User: Which surface of the target does this 64-residue minibinder cover? The target is a KANL3/Tex30 alpha/beta hydrolase-like domain-containing protein from Erysipelotrichaceae.

Target sequence: MKKAAVLFPGIGYTNDRPLLYYAGKLARKEGYDLLKVQYSQDPKSVKGSPEKMQDTLKECLHQASIQLEENNLAQYDRLLFISKSIGSFIAIQAATMTSACVDQILYTPFPQALDLFKDNQELIGRCIAFNGTNDSWIDVNEIETAAKKADIDLHLIQDGNHSLETGNLETDLDNLKKIMMTTKTFIEDLK

Starting binder: MSPRQTPLELLILFRIYKYMGLVDEFFDEYGDQVEEQLEEIIRRYPGPGEELARAYREYLRRRR

Modelled complex:
Amino acid sequence: MKKAAVLFPGIGYTNDRPLLYYAGKLARKEGYDLLKVQYSQDPKSVKGSPEKMQDTLKECLHQASIQLEENNLAQYDRLLFISKSIGSFIAIQAATMTSACVDQILYTPFPQALDLFKDNQELIGRCIAFNGTNDSWIDVNEIETAAKKADIDLHLIQDGNHSLETGNLETDLDNLKKIMMTTKTFIEDLK
Amino acid sequence: MSPRQTPLELLILFRIYKYMGLVDEFFDEYGDQVEEQLEEIIRRYPGPGEELARAYREYLRRRR
């Protein structure tokens, strides 16, 4: 069995940030080849403009699509997509286009990404998601509702922001350990 | 010149535009690339590619 994990970063949350960095290490330890999507554009320059945000999302999709096709994902029997924030839209859409079983780890997805997962549930493998209760981008009630409708295992991080952090170092390290141990169990159960 | 959209990218963009109710806008913007790449899109992604092809034919009929 040949399997790969693909990291899909967010806007401003790169692959070397804690959630994606450690999830990538966990996947590699479980025998996944590790592939990383990288964006060349600085997303901070587009904040505050809906039109520029749409253009940035299209550019991120463009870059991700090139990199996914260059890595010949058809060679793999199993895929694991690990995504952050807006990267989850790209990851779920790409999963619906592949013939391999694609499992999903979603860090701070938007409710619309979970709706997309629900609408394509028969085409996608297992899914787990993590969201903060104090995320200025994502209303906790909306994400809970979307997860319930999609039957997604959603883990809420008390007082966590869009990085799943609270601003208190000790709490943030404890939370990161809990998030990564839950992620580890999810990956180990994907046999 | 920038590289053209890939087959996967066109399929994902189509799905997004369709979800938003903007299929005509998608083909207004990307239709030439869809026509150029349609055989490759279907070869690489037979199910989604056939869906895209069907939608493109409907768009052309509506634009007469």

Reply: It covers a mostly helical patch, with target L61, A94 and M97 in the middle and polar K58, H62, E69 and N120 around them. The binder's first helix supplies most contacts. All structures and binding changes here are computed, not measured.

User: Would you expect the binder edits I12L+R15A to help it engage the target?

Reply: No, they should hinder it greatly. In the first helix, I12 nestles among target L61, Q93, A94 and M97, while R15 hydrogen-bonds to target T96 and N120. Leucine branches differently and alanine cannot make those bonds, but the variant has no reliable pose to examine.

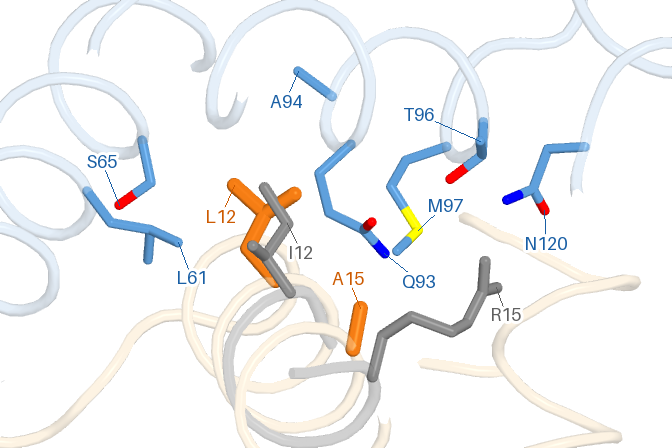
I12L+R15A near target L61, M97 and N120, with old side chains gray, new ones orange and target residues blue. These views use one predicted model apiece and draw its polar contacts as dashes; a bond that most other predictions lack is treated as absent in the text.

User: Would a Q5H+I12L variant lose grip?

Reply: Yes, its predicted grip loosens sharply, with no dependable pose. Loop residue Q5 only grazes target H62, so suspicion falls on I12L, shared with the previous step. That spot may need isoleucine's shape.

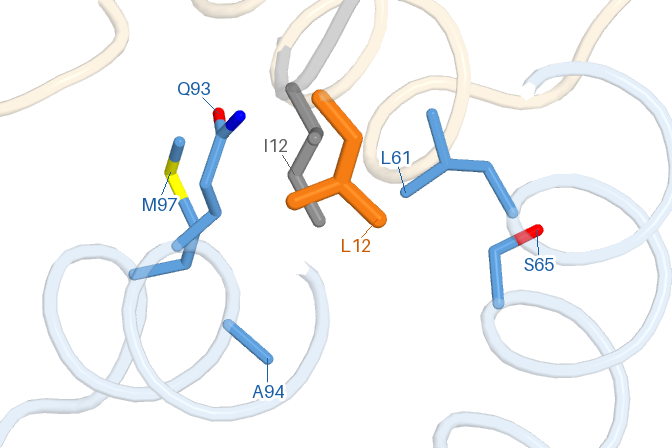
I12L near target L61, A94 and M97.

User: What is your verdict on R15K+I16F?

Reply: A predicted hindrance, with the binder's placement uncertain. Lysine shortens R15's reach toward target T96 and N120, and phenylalanine adds bulk where I16 brushes target Q93. Either could be responsible.

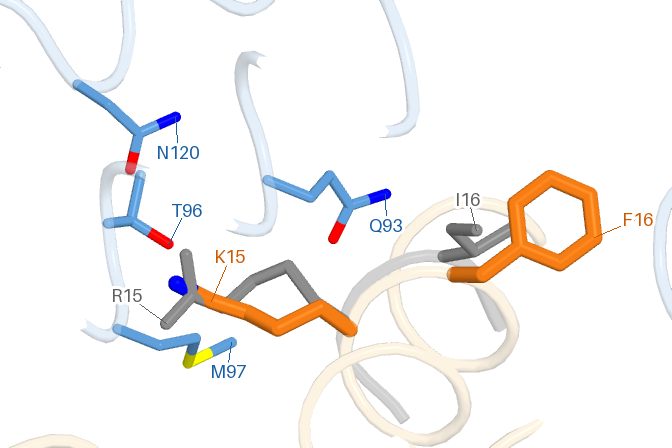
R15K+I16F near target Q93, T96 and N120.

User: Does T6E+L8I make the association less stable?

Reply: Yes, much less in the model, which settles on no pose. T6, just before the first helix, rests on target I66 and E69, and L8 on target L68, E69 and M97. Glutamate may repel E69, or isoleucine may fit poorly.

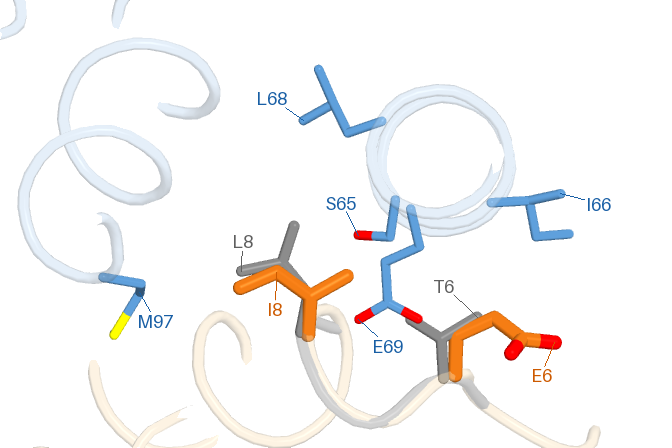
T6E+L8I, laid onto the earlier pose, near target I66, E69 and M97.

User: With L8D+Y45V, is binding tightened or loosened?

Reply: Greatly loosened, by prediction, and no convincing pose emerges. Aspartate puts charge where L8 meets greasy target L68 and M97. Valine removes the loop tyrosine's hydrogen bond to target E69. Both are plausible costs.

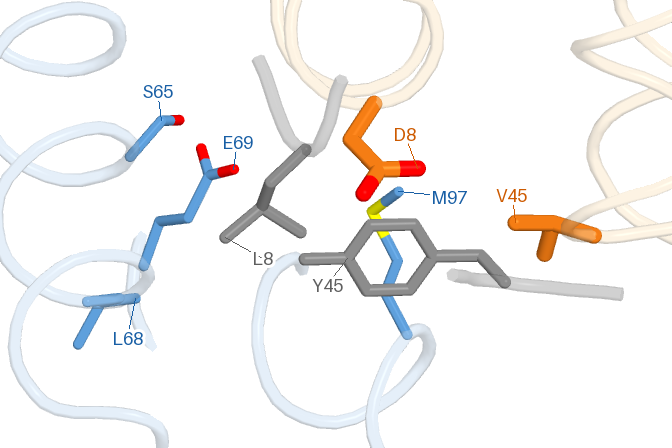
L8D+Y45V near target L68, E69 and M97.

User: Would you expect P3R+L52I to help?

Reply: Yes, it should help, and it becomes the current lead. P3, in the opening loop, hardly reaches target H62, whereas arginine lies against it and forms a salt bridge with target E59. Binder I16 also gains target F89. Position 52, in the third helix, makes no lasting contact either way, so the charge pair is the likelier cause.

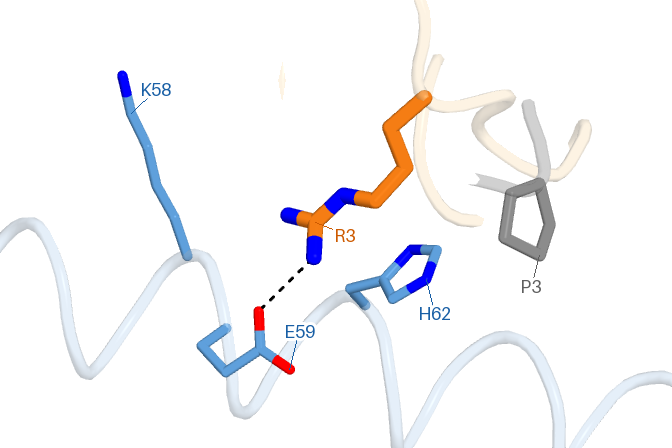
P3R near target E59 and H62, with the old binder laid onto the new pose.

User: Would that lead lose grip with I16M+P48Y?

Reply: Yes, its modelled grip loosens greatly. Position 16 trades target F89 for L57. At position 48, in the third helix, tyrosine keeps proline's contact with target M97 and hydrogen-bonds to the target's T96 backbone, but binder Y45 loses M97. The ring may displace its neighbor.

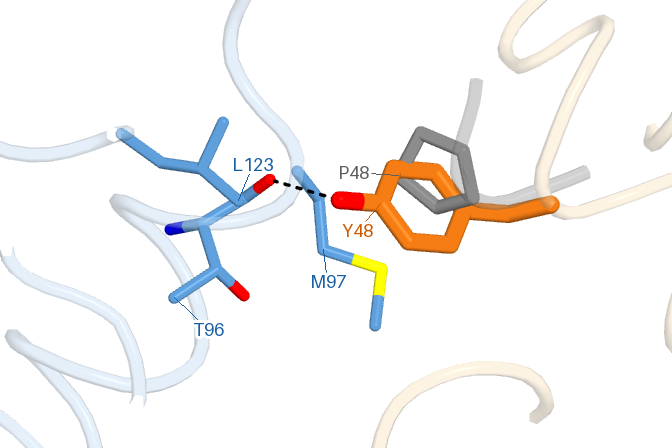
P48Y near target T96 and M97.

User: Is E9L+P48M a help, a hindrance or neither?

Reply: A major predicted hindrance, without a trustworthy pose. E9, in the first helix, lies against target L61, H62 and S65 and hydrogen-bonds to H62, which leucine cannot do. Methionine also replaces the compact proline beside target M97.

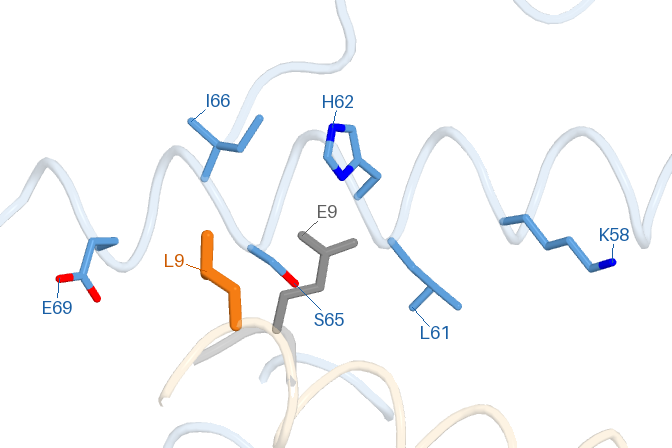
E9L near target L61, H62 and S65.

User: Does P48Y+E50R destabilize the association?

Reply: Yes, severely in the prediction, leaving the pose unresolved. E50 has no steady partner on the target, while P48 touches target M97. Bulk at position 48 looks unwelcome again, though the charge reversal could contribute.

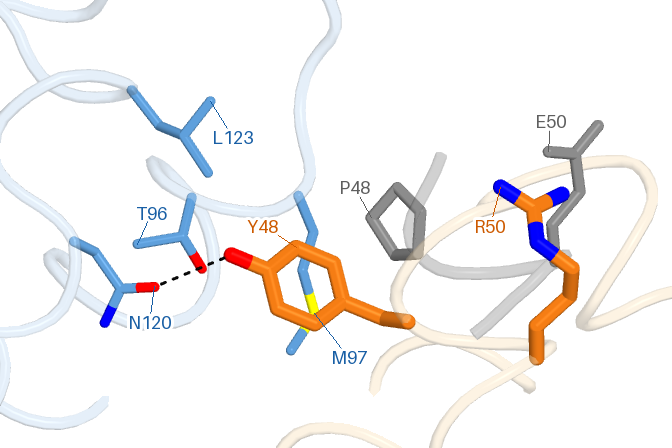
P48Y+E50R near target T96 and M97.

User: Does E9S+R44H tighten or loosen binding?

Reply: It is expected to loosen it greatly, and no clear pose forms. Serine may be too short to reach target H62. Histidine, shorter than arginine and mostly neutral, is unlikely to keep the second helix's salt bridge to target E69.

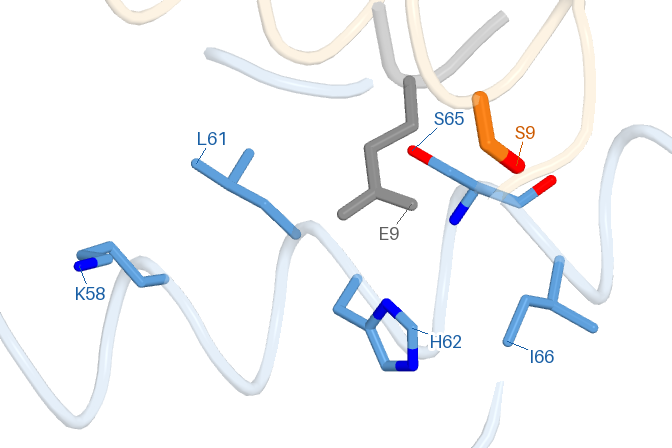
E9S near target H62 and S65.

User: Should L8V+R44D help engagement?

Reply: No, it should hinder it badly, and the placement is unreliable. Valine offers less side chain to target L68 and M97, and aspartate turns attraction to target E69 into probable repulsion.

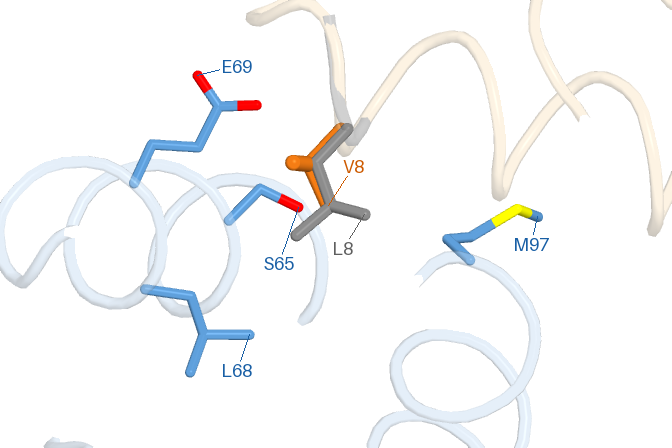
L8V, laid onto the earlier pose, near target L68, E69 and M97.

User: Would I16P+Y19H cost any grip?

Reply: No, predicted grip stays about the same, so the lead stands. These first-helix positions let go of target F89 and L116, respectively. Meanwhile binder T6 shifts from target I66 to S65, and binder L8 from target L68 and E69 to A94. The lost contacts seem dispensable, or the shift compensates.

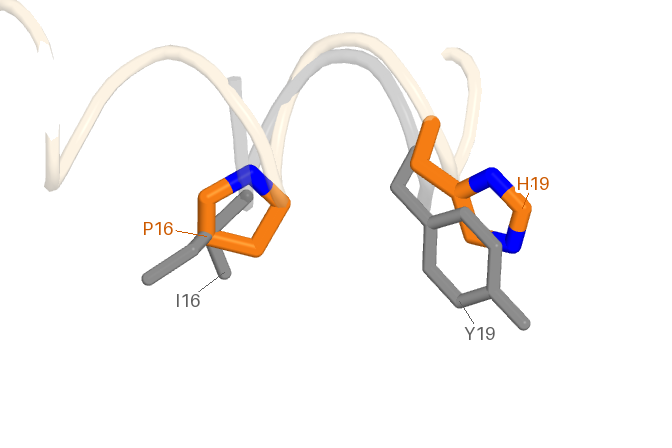
I16P+Y19H, with the old binder laid onto the new pose and no target residue close enough to draw.

User: And your verdict on R3W+E9D?

Reply: A hindrance, the model suggests. Tryptophan touches target E59 and hydrogen-bonds to H62 but forfeits the salt bridge. Aspartate hydrogen-bonds to target H62 and S65 yet no longer reaches L61. The added bonds apparently cannot replace the lost charge and reach.

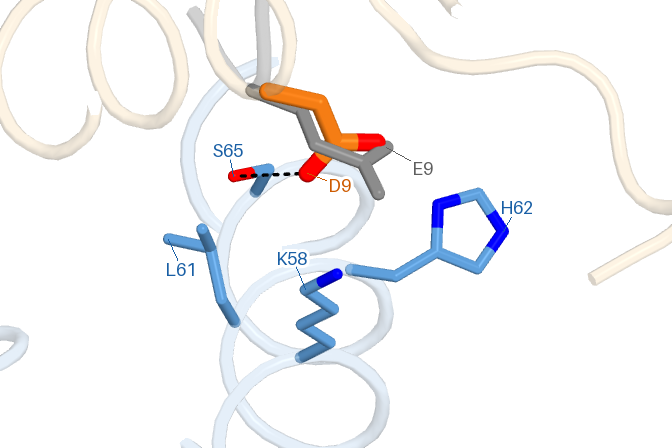
E9D near target L61, H62 and S65.

User: Is the association less stable with R3V+P7L?

Reply: Yes, far less, as computed. Valine keeps target H62 but loses the salt bridge to E59, and binder Y17 loses its hydrogen bond to target K58. Position 7 only skims target E69 either way, though proline may help start the first helix.

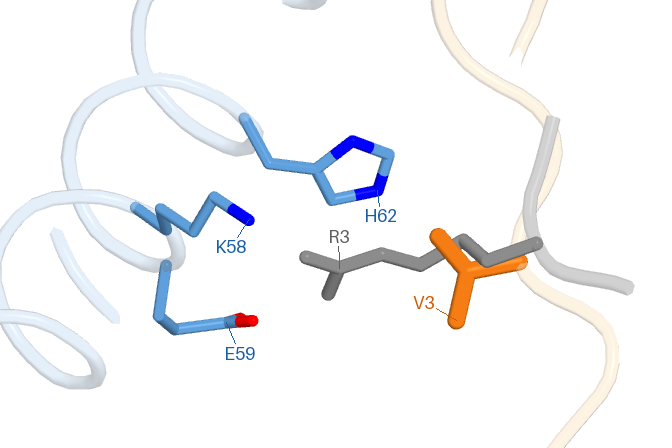
R3V near target E59 and H62.

User: With L38I+Y56M, is binding tightened or loosened?

Reply: Greatly tightened, by prediction, making this the current lead. Neither position, in the second and third helices respectively, steadily touches the target before or after. Elsewhere, binder L8 gains target A94, R15 bonds to target Q93 and Y17 settles against target K58, while P48 leaves target M97. The binder may repack internally, but the contacts don't establish why the gain is so large.

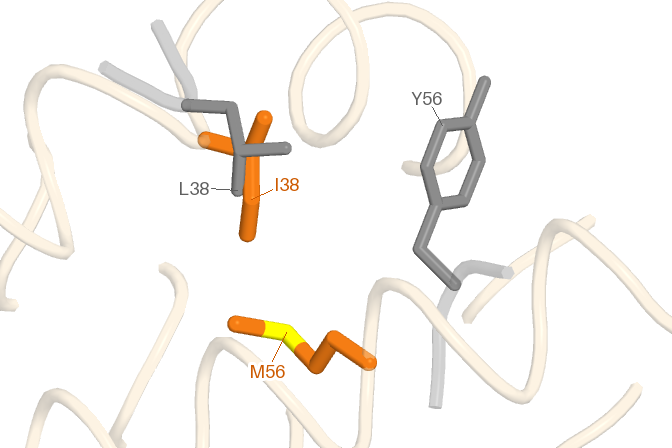
L38I+Y56M, with no target residue close enough to draw.

User: Would you expect T6S+R15A to help this lead?

Reply: No, it should hinder it greatly. Serine loses threonine's hydrogen bond to target S65 and its contact with I66. Alanine touches target Q93 and L116 but gives up hydrogen bonds to Q93, T96 and N120. Binder L8 also loses its backbone bond to target E69. New contacts elsewhere apparently fail to compensate.

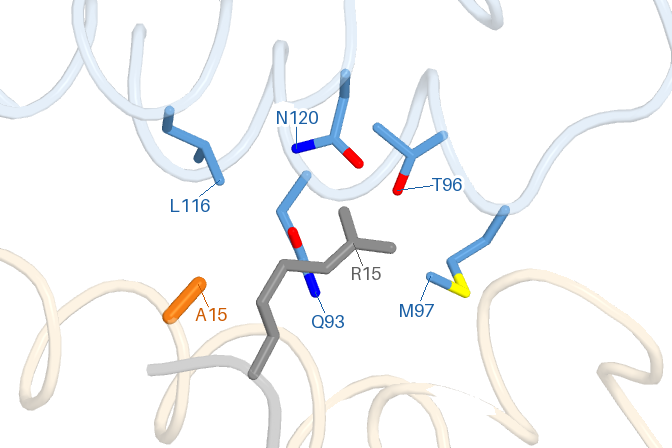
R15A near target Q93, T96 and N120.

User: Would T6V+R15K loosen its grip?

Reply: No, modelled grip is about unchanged, and the lead stays. Valine cannot hydrogen-bond to target S65, but packs against S65, I66 and E69. Lysine drops target Q93 while keeping the bonds to T96 and N120. That suggests I16F was the trouble in R15K+I16F, although the lead has since changed.

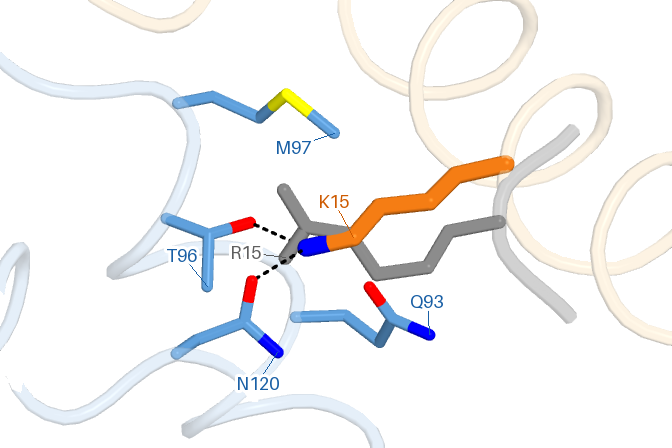
R15K near target Q93, T96 and N120.

User: Which design is best overall?

Reply: The one carrying P3R+L38I+L52I+Y56M, predicted to bind far better than the start, with a confidently modelled interface.

Its sequence: MSRRQTPLELLILFRIYKYMGLVDEFFDEYGDQVEEQIEEIIRRYPGPGEEIARAMREYLRRRR

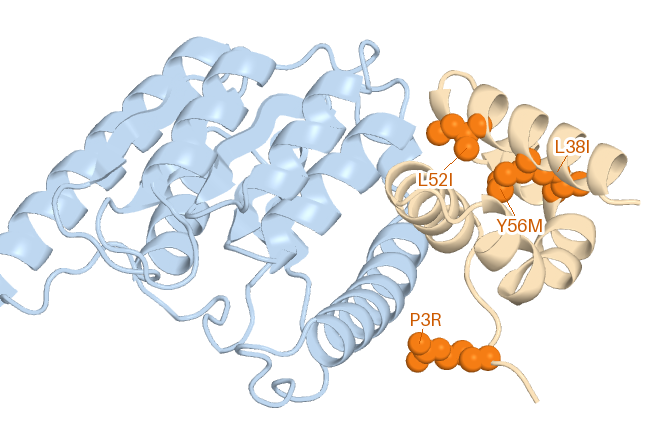
The whole final complex, target pale blue and binder pale orange, with side chains that differ from the start as orange spheres.

User: What does this target want from a binder?

Reply: Edits come in pairs, so individual roles are inferences. The predictions favor a hydrophobic center, with binder L8 and I12 against target L61, L68, A94 and M97. Around it they favor arginine at binder positions 3 and 44 for target E59 and E69, glutamate at 9 for target H62, tyrosine at 45 for target E69, and a long hydrogen-bond donor at 15 for target T96 and N120. Threonine or valine suits position 6, and I38 with M56 appears to help indirectly.

They disfavor acidic residues near target E69, reshaping binder L8 or I12, shortening the side chains at 9 or 44, alanine at 15, and bulk at 48.